# Swaps in an antibody Fv against a putative pterin-4-alpha-carbinolamine dehydratase

The target is a putative pterin-4-alpha-carbinolamine dehydratase from Pseudomonadota.

Target sequence: MTQDVSRSGSKTMSEDLATQSCTPCRGGVPPLTPDEAEALLQQAPGWELADGATRLERRFTFGNFAQALAFVNGVGQLAEAQGHHPEISFGWGHATVSWRTKKIKGLHRNDFIMAVKTSEMAEGNDGGG

Starting Fv, with heavy chain (HC) and light chain (LC) each numbered sequentially: VH: EVQLVESGAEVKKPGSSVKVSCKASGYNFLVSVSHWVRQAPGQGLEWMGGIQLLNDKIYYAQKFQGRVTITADESTSTAYMELSSLRSEDTAVYYCARSQYGFLSGMDVWGQGTTVTVSS VL: QSALTQPASVSGSLGQSVTISCTGTSSDVGRYSFVSWYQQHPGKAPNLMIYEDKRPSGVSNRFSGSKSGNTASLTISGLQAEDEADYYCSSRPSRNTLVFGGGTKLTVL

Predicted complex (target, then binder):
């Protein structure tokens, strides 16, 4: 009944974000509403909405600094390939990754696509243990 | 330079095991998935499994579960595939391949293939 | 492990277009899985042509991928002799599993 929230480009809420690629986000597109962001968040367990649902964030944990660095570099490579870039902070045994779409000052479907791809890279190493 | 170099051809008897190595260079070995794919003569590609060291995950195709062991050594950037209880139908070319940042990228770099021949 | 169905062979004439199909279930192609396409010449390792909706660097823009429902398609336009090869689709039906289609031999007439 409320599943009529289809996205442009013929995708539905039931389609797996992990199998999608980022699309260019043009200016003037409104950011996702908090309700829309919460719906997409169901596909991104371990991520949290921040700053009034304008940003996604997740902290990952690792066994040492080398693993954290490898993860950060992997996220960087993914970001370059998809044309959508995060903010990252990291140190010995941890990394925090943040996604948002600066152009629209909020969240876009791309941010959730990247969040899911980020999680799949680190699956089994999340700090939620 | 990104490359994968596999160990040399093997001739094996039925019932034995084979272990193929795949030395990686030029990329982030921890984050990438190292895959093993085989191809019997005149046949198609068959995914056997893969390993991602960052998350300590090893993936096996159901067909090979129990006969294949996939490992990797971070210090040498080398992946290994061992297939036990060999049969004549295991005669194939065994490829290693990487997907750069998990399963979500395609297998964009391949080894040259290792021919394993199983005969009496 | 070939849950993906491809035609055994297709053919096309030089300069024409050909489409190779790859049909699976909703979990193989539709909702969850991405589809990749590989080209393999005799005696060589496979070469990645398409992943999701992207071409890797160095792959001709004559190659394009699409999907609709449970069917993915590889389209090769402007066929050239060098396009004669075997083509495989691949999908990820679950988080822990990857499968190849049975392969399609393309003959350029």

All structures and outcomes here are computed predictions, not laboratory measurements.

## Round 1: HC L54F + LC D53G

What do a larger hydrophobe in CDR-H2 and a glycine in CDR-L2 do?

Prediction: The pair is predicted to be damaging. HC L54 rests against target F62, Q67 and F71, while LC D53 hydrogen-bonds to target S21. The variant cannot be placed reliably. Phenylalanine may crowd the aromatic patch, and glycine has no side chain to offer target S21. The start remains the running best.

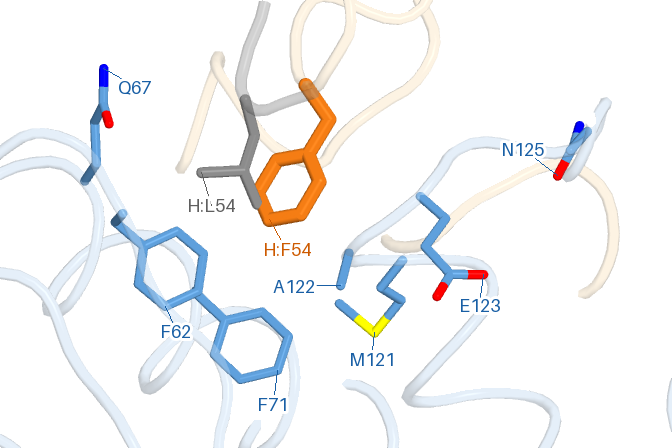
HC L54F near target F62, Q67 and F71, with the old side chain gray, the new one orange and target residues blue. Only one of the repeated predictions is pictured each time, with dashes for its possible hydrogen bonds; only those that persist from model to model count as bonds in the text.

## Round 2: HC L54F + HC N55R + HC D108G

How does that phenylalanine fare alongside two charge changes?

Prediction: The predicted effect is negative. HC N55 lies against target A122 and E123, bonding to the latter's backbone, while HC D108 in CDR-H3 has no stable contact. No dependable pose emerges, so crowding by two bulkier neighbours is only a possibility.

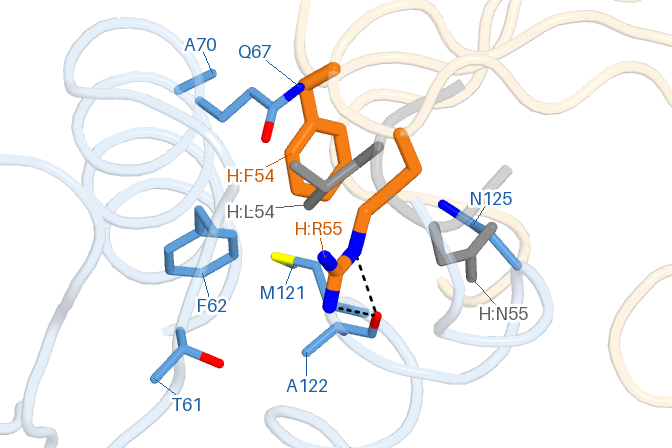
HC N55R + HC L54F near target F62, Q67, A122 and N125.

## Round 3: HC Q52K + LC Y32L

What follows from lysine in CDR-H2 and leucine in CDR-L1?

Prediction: This is a predicted gain, and both swaps enter the running best. HC Q52 bonds to the backbone of target M121, whereas lysine reaches the backbones of both E120 and M121. Its positive charge plausibly suits the carbonyls exposed at this helix end. LC L32 gives up the tyrosine's faint contacts, and HC Y101 gains a bond to the backbone of target Q77. Neither swap is tested alone.

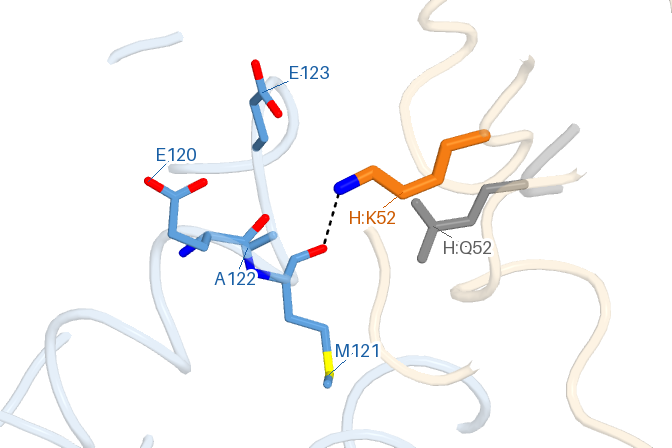
HC Q52K beside target E120, M121, A122 and E123.

## Round 4: HC L30V + LC E52V + LC R92P

What happens with two valines and a proline?

Prediction: A predicted loss results. The valines preserve existing contacts, HC V30 with target A70 and LC V52 with target T19. Proline in CDR-L3, however, removes the salt bridge from LC R92 to target E120, and HC L104 loses its hold on target K117 and E120. The missing charge pair is a likely contributor.

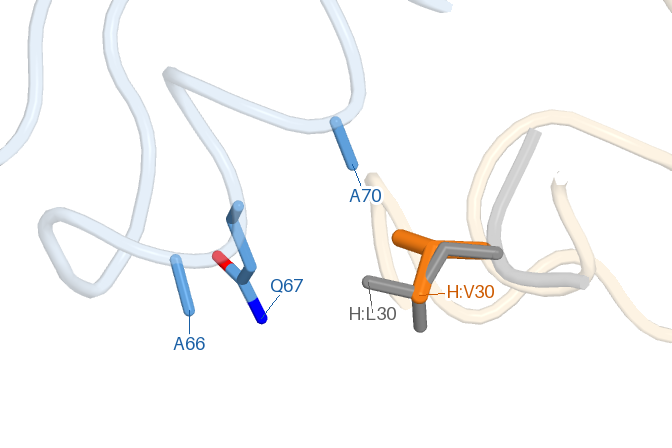
HC L30V near target A66, Q67 and A70.

## Round 5: HC K52N + HC Y101S

How do shorter polar residues fare in CDR-H2 and CDR-H3?

Prediction: They are predicted to be strongly damaging. HC K52 supplies two backbone bonds, and the HC Y101 ring covers target Q77, L78, A81 and M121. The variant has no trustworthy pose. Asparagine may fall short of the helix end, and serine probably cannot cover that largely nonpolar surface.

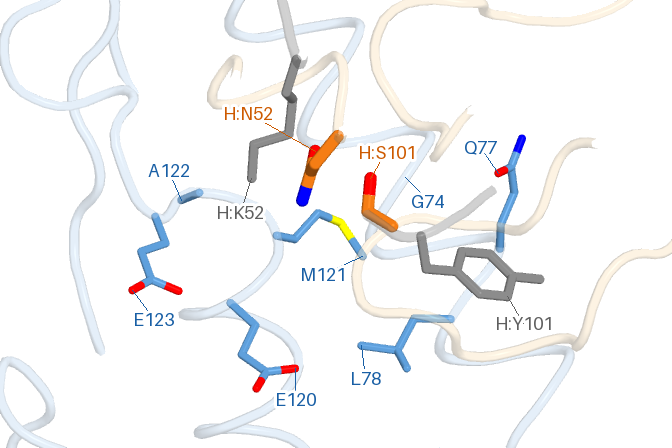
HC Y101S + HC K52N with target Q77, L78, E120 and M121.

## Round 6: HC K52R + HC Y59K + LC E52Y

What comes of rearranging charges and rings across CDR-H2 and CDR-L2?

Prediction: The predicted loss is large. The binder shifts, and HC R52 merely grazes target A70, without lysine's backbone bonds. HC K59 now meets target N125, while LC Y52 sits at target L78 and A81 instead of T19. Positive charge at HC 52 does not by itself preserve the arrangement, though any of the swaps could drive the shift.

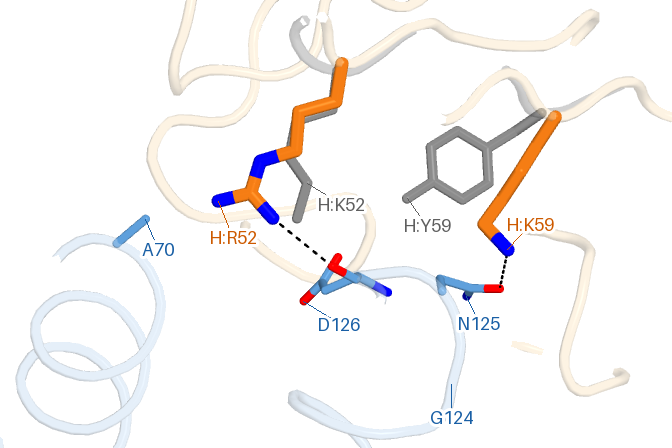
HC K52R + HC Y59K near target A70 and N125, with the old binder laid onto the new pose.

## Round 7: HC N28G + LC S33I + LC D53N

How does the design respond to changes in CDR-H1, CDR-L1 and CDR-L2?

Prediction: The predicted effect is negative. Glycine removes the bond from HC N28 to the backbone of target A70. LC 33 only brushes the target before and after, and LC 53 has no lasting contact in either design. The pose moves, and a new salt bridge from HC K57 to target E123 does not compensate. HC N28 may help position its loop.

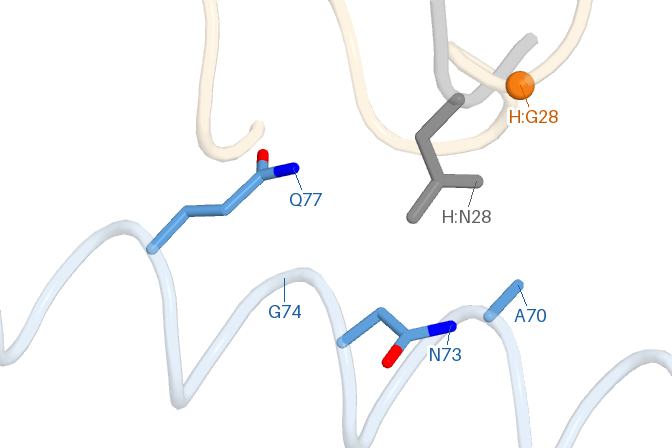
HC N28G near target A70, N73 and G74.

## Round 8: HC L54F + HC Q100M

What does phenylalanine in CDR-H2 do when paired with methionine in CDR-H3?

Prediction: The combination is predicted to be severely damaging. HC L54 nestles against target F62, Q67 and F71, whereas HC Q100 hardly reaches target Q77. All three variants containing HC L54F lack a reliable pose, which suggests the ring fits poorly, although it always comes with other swaps.

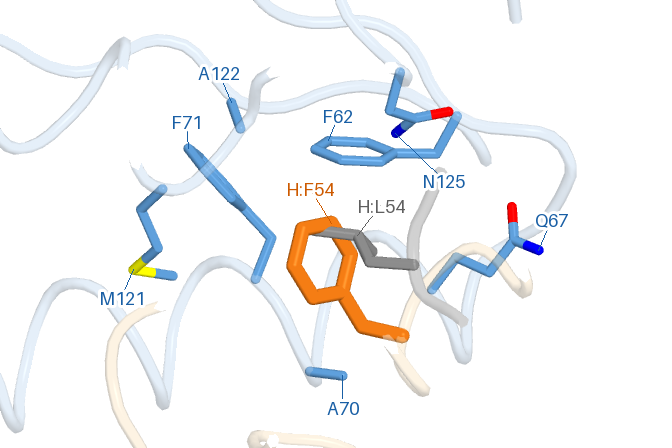
HC L54F beside target F62, Q67, A70 and F71.

## Round 9: HC K57R + HC L104Q

What is the effect of arginine in CDR-H2 and an amide in CDR-H3?

Prediction: Together they bring a predicted loss. HC Q104 keeps leucine's contacts with target K117 and E120 and adds a bond to the K117 backbone. HC 57 stays peripheral. HC Y101 loses its bond to target Q77, but packing grows elsewhere, so the contacts do not clearly explain the result.

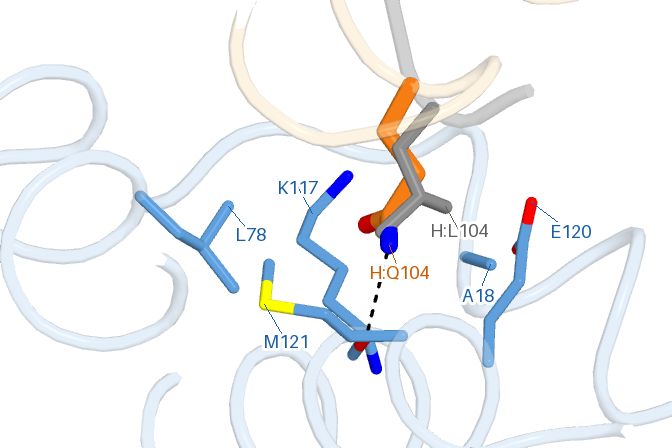
HC L104Q near target K117, E120 and M121.

## Round 10: HC I58T + HC Y101F

What if CDR-H2 acquires a hydroxyl and CDR-H3 sheds one?

Prediction: The pair is predicted to be advantageous and joins the running best. HC F101 still lies on target Q77, L78 and A81, without tyrosine's backbone bond or M121 contact, and HC V31 picks up target M121. A plain ring may suit this mostly nonpolar patch. HC 58 makes no stable contact either way, but could act indirectly.

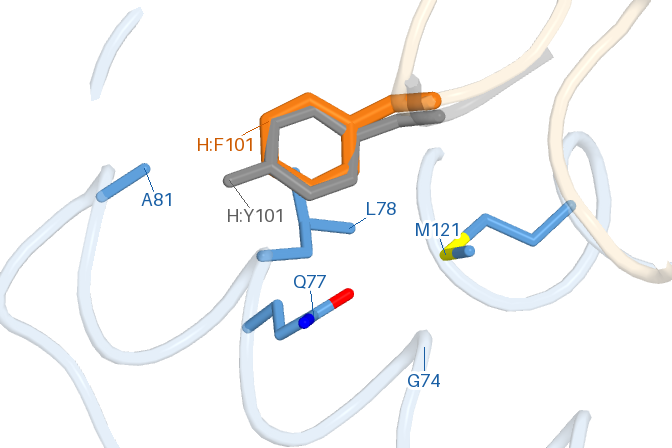
HC Y101F with target Q77, L78, A81 and M121.

## Round 11: HC N55G + HC L104N

How do glycine in CDR-H2 and asparagine in CDR-H3 fare?

Prediction: They are predicted to be tolerated, leaving the running best unchanged. HC G55 bonds through its backbone to target N125, where asparagine has only glancing contact. HC N104 gives up leucine's packing on target K117 and E120. In the shifted pose, new contacts from HC L54 and HC K57 may offset the losses.

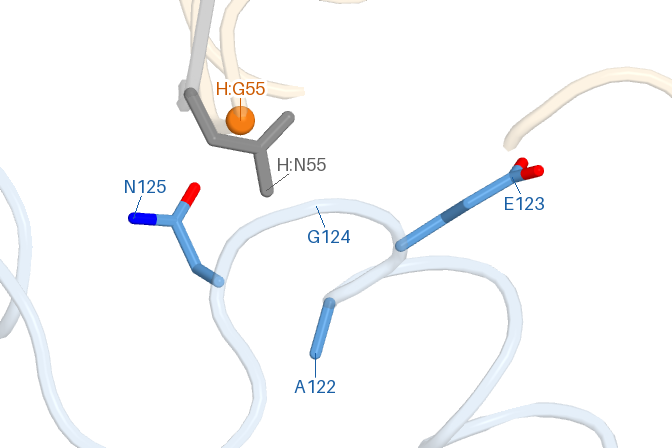
HC N55G beside target A122, E123, G124 and N125.

## Round 12: HC S32A + HC K57R + HC L104S

What does one swap in each heavy-chain CDR do?

Prediction: The predicted effect is neutral, and nothing is carried forward. HC S104 only skims target A18 and E120, HC R57 remains marginal, and HC 32 has no stable contact. Meanwhile LC E52 gains a salt bridge to target K117 and LC D53 a bond to target S21, perhaps making up for leucine's lost packing.

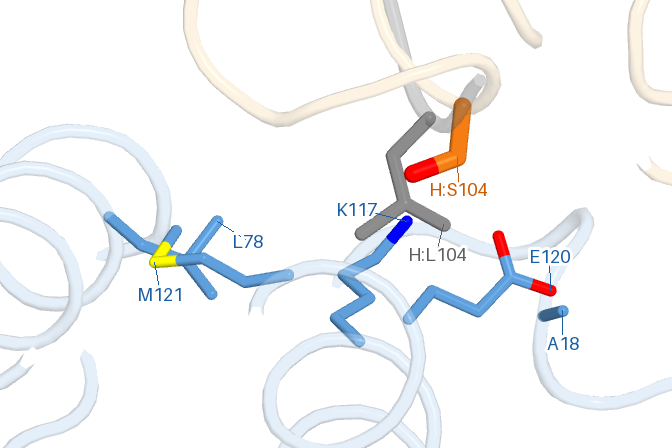
HC L104S near target A18, K117 and E120.

## Round 13: HC S32A + HC V33I + LC S94N

What follows from modest substitutions in CDR-H1 and CDR-L3?

Prediction: A predicted gain makes this the running best. None of these positions holds a steady target contact, before or after. Elsewhere HC N55 gains a bond to the backbone of target A122, LC E52 meets target T19, and HC F101 leaves target A81. The loops may settle differently, but direct contacts do not explain the gain.

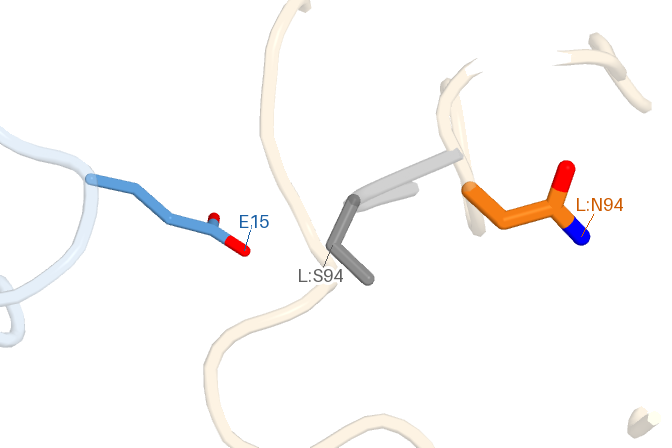
LC S94N with target E15.

## Round 14: HC V31S + HC F101Y

What happens when CDR-H1 and CDR-H3 each receive a hydroxyl?

Prediction: The predicted effect is strongly negative. Serine reduces valine's packing on target A70 to a graze. HC Y101 keeps target Q77 and L78 but trades M121 for A81. HC K52 also loses a salt bridge to target E123, and HC N55 its bond to target A122. Since tyrosine serves in earlier running bests, serine is a reasonable suspect, though the swaps are not separated.

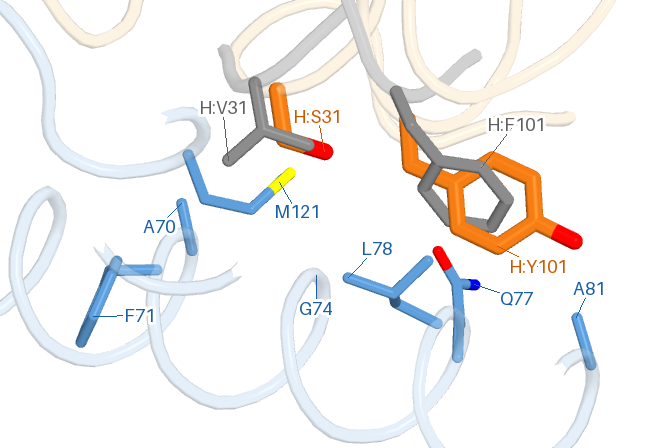
HC F101Y + HC V31S near target A70, Q77, L78 and M121.

## Round 15: HC N55L + HC F103I

How do branched hydrophobes fare at these CDR-H2 and CDR-H3 positions?

Prediction: A large predicted loss follows. HC N55 bonds to the backbones of target A122 and E123, which a leucine side chain cannot do, while HC F103 scarcely meets target E120. No reliable pose is found. Because glycine at HC 55 is tolerated in round 11, nonpolar bulk there or a reshaped CDR-H3 may matter more than the lost bonds.

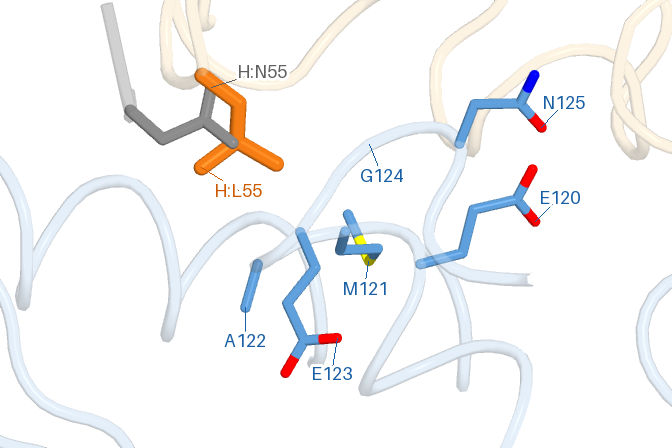
HC N55L beside target A122, E123 and N125.

## The final design: HC S32A + HC V33I + HC Q52K + HC I58T + HC Y101F + LC Y32L + LC S94N

The overall best combines the swaps of rounds 3, 10 and 13. It shows a large predicted gain over the start and a confidently modelled interface.

Final sequence: VH: EVQLVESGAEVKKPGSSVKVSCKASGYNFLVAISHWVRQAPGQGLEWMGGIKLLNDKTYYAQKFQGRVTITADESTSTAYMELSSLRSEDTAVYYCARSQFGFLSGMDVWGQGTTVTVSS VL: QSALTQPASVSGSLGQSVTISCTGTSSDVGRLSFVSWYQQHPGKAPNLMIYEDKRPSGVSNRFSGSKSGNTASLTISGLQAEDEADYYCSSRPNRNTLVFGGGTKLTVL

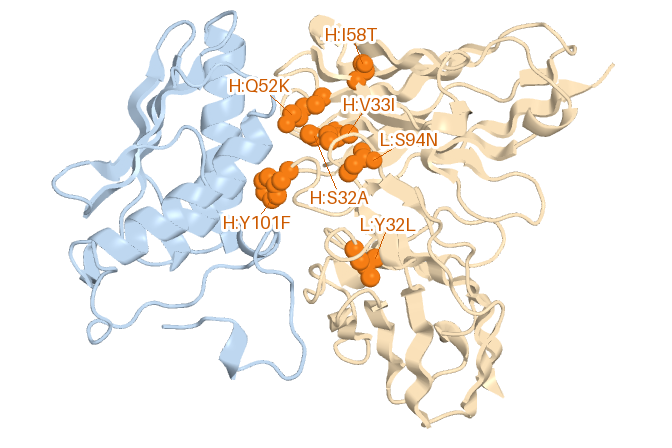
The final complex, with the target pale blue, the binder pale orange and side chains that differ from the start as orange spheres.

## What this target wants from a binder

Around target E120 to E123, the predictions favor positive charges and hydrogen-bond donors. Lysine at HC 52 and asparagine at HC 55 engage the backbone, HC Y59 bonds to target E123, and LC R92 and LC R95 pair with target E120.

Along the helices, they favor fitted nonpolar side chains: leucine at HC 54 against target F62 and F71, phenylalanine at HC 101 against target L78 and M121, and HC L30 and HC V31 on target A70, whose backbone bonds to HC N28. LC F34 and LC E52 cover target T19. HC L104 lies on target K117 and E120, but can become small and polar in some combinations.

The predictions disfavor combinations that put phenylalanine at HC 54, leucine or arginine at HC 55, or serine at HC 31 or HC 101, and those that replace HC N28, HC K52 or LC R92. Every round changes several residues, so these individual preferences remain inferences.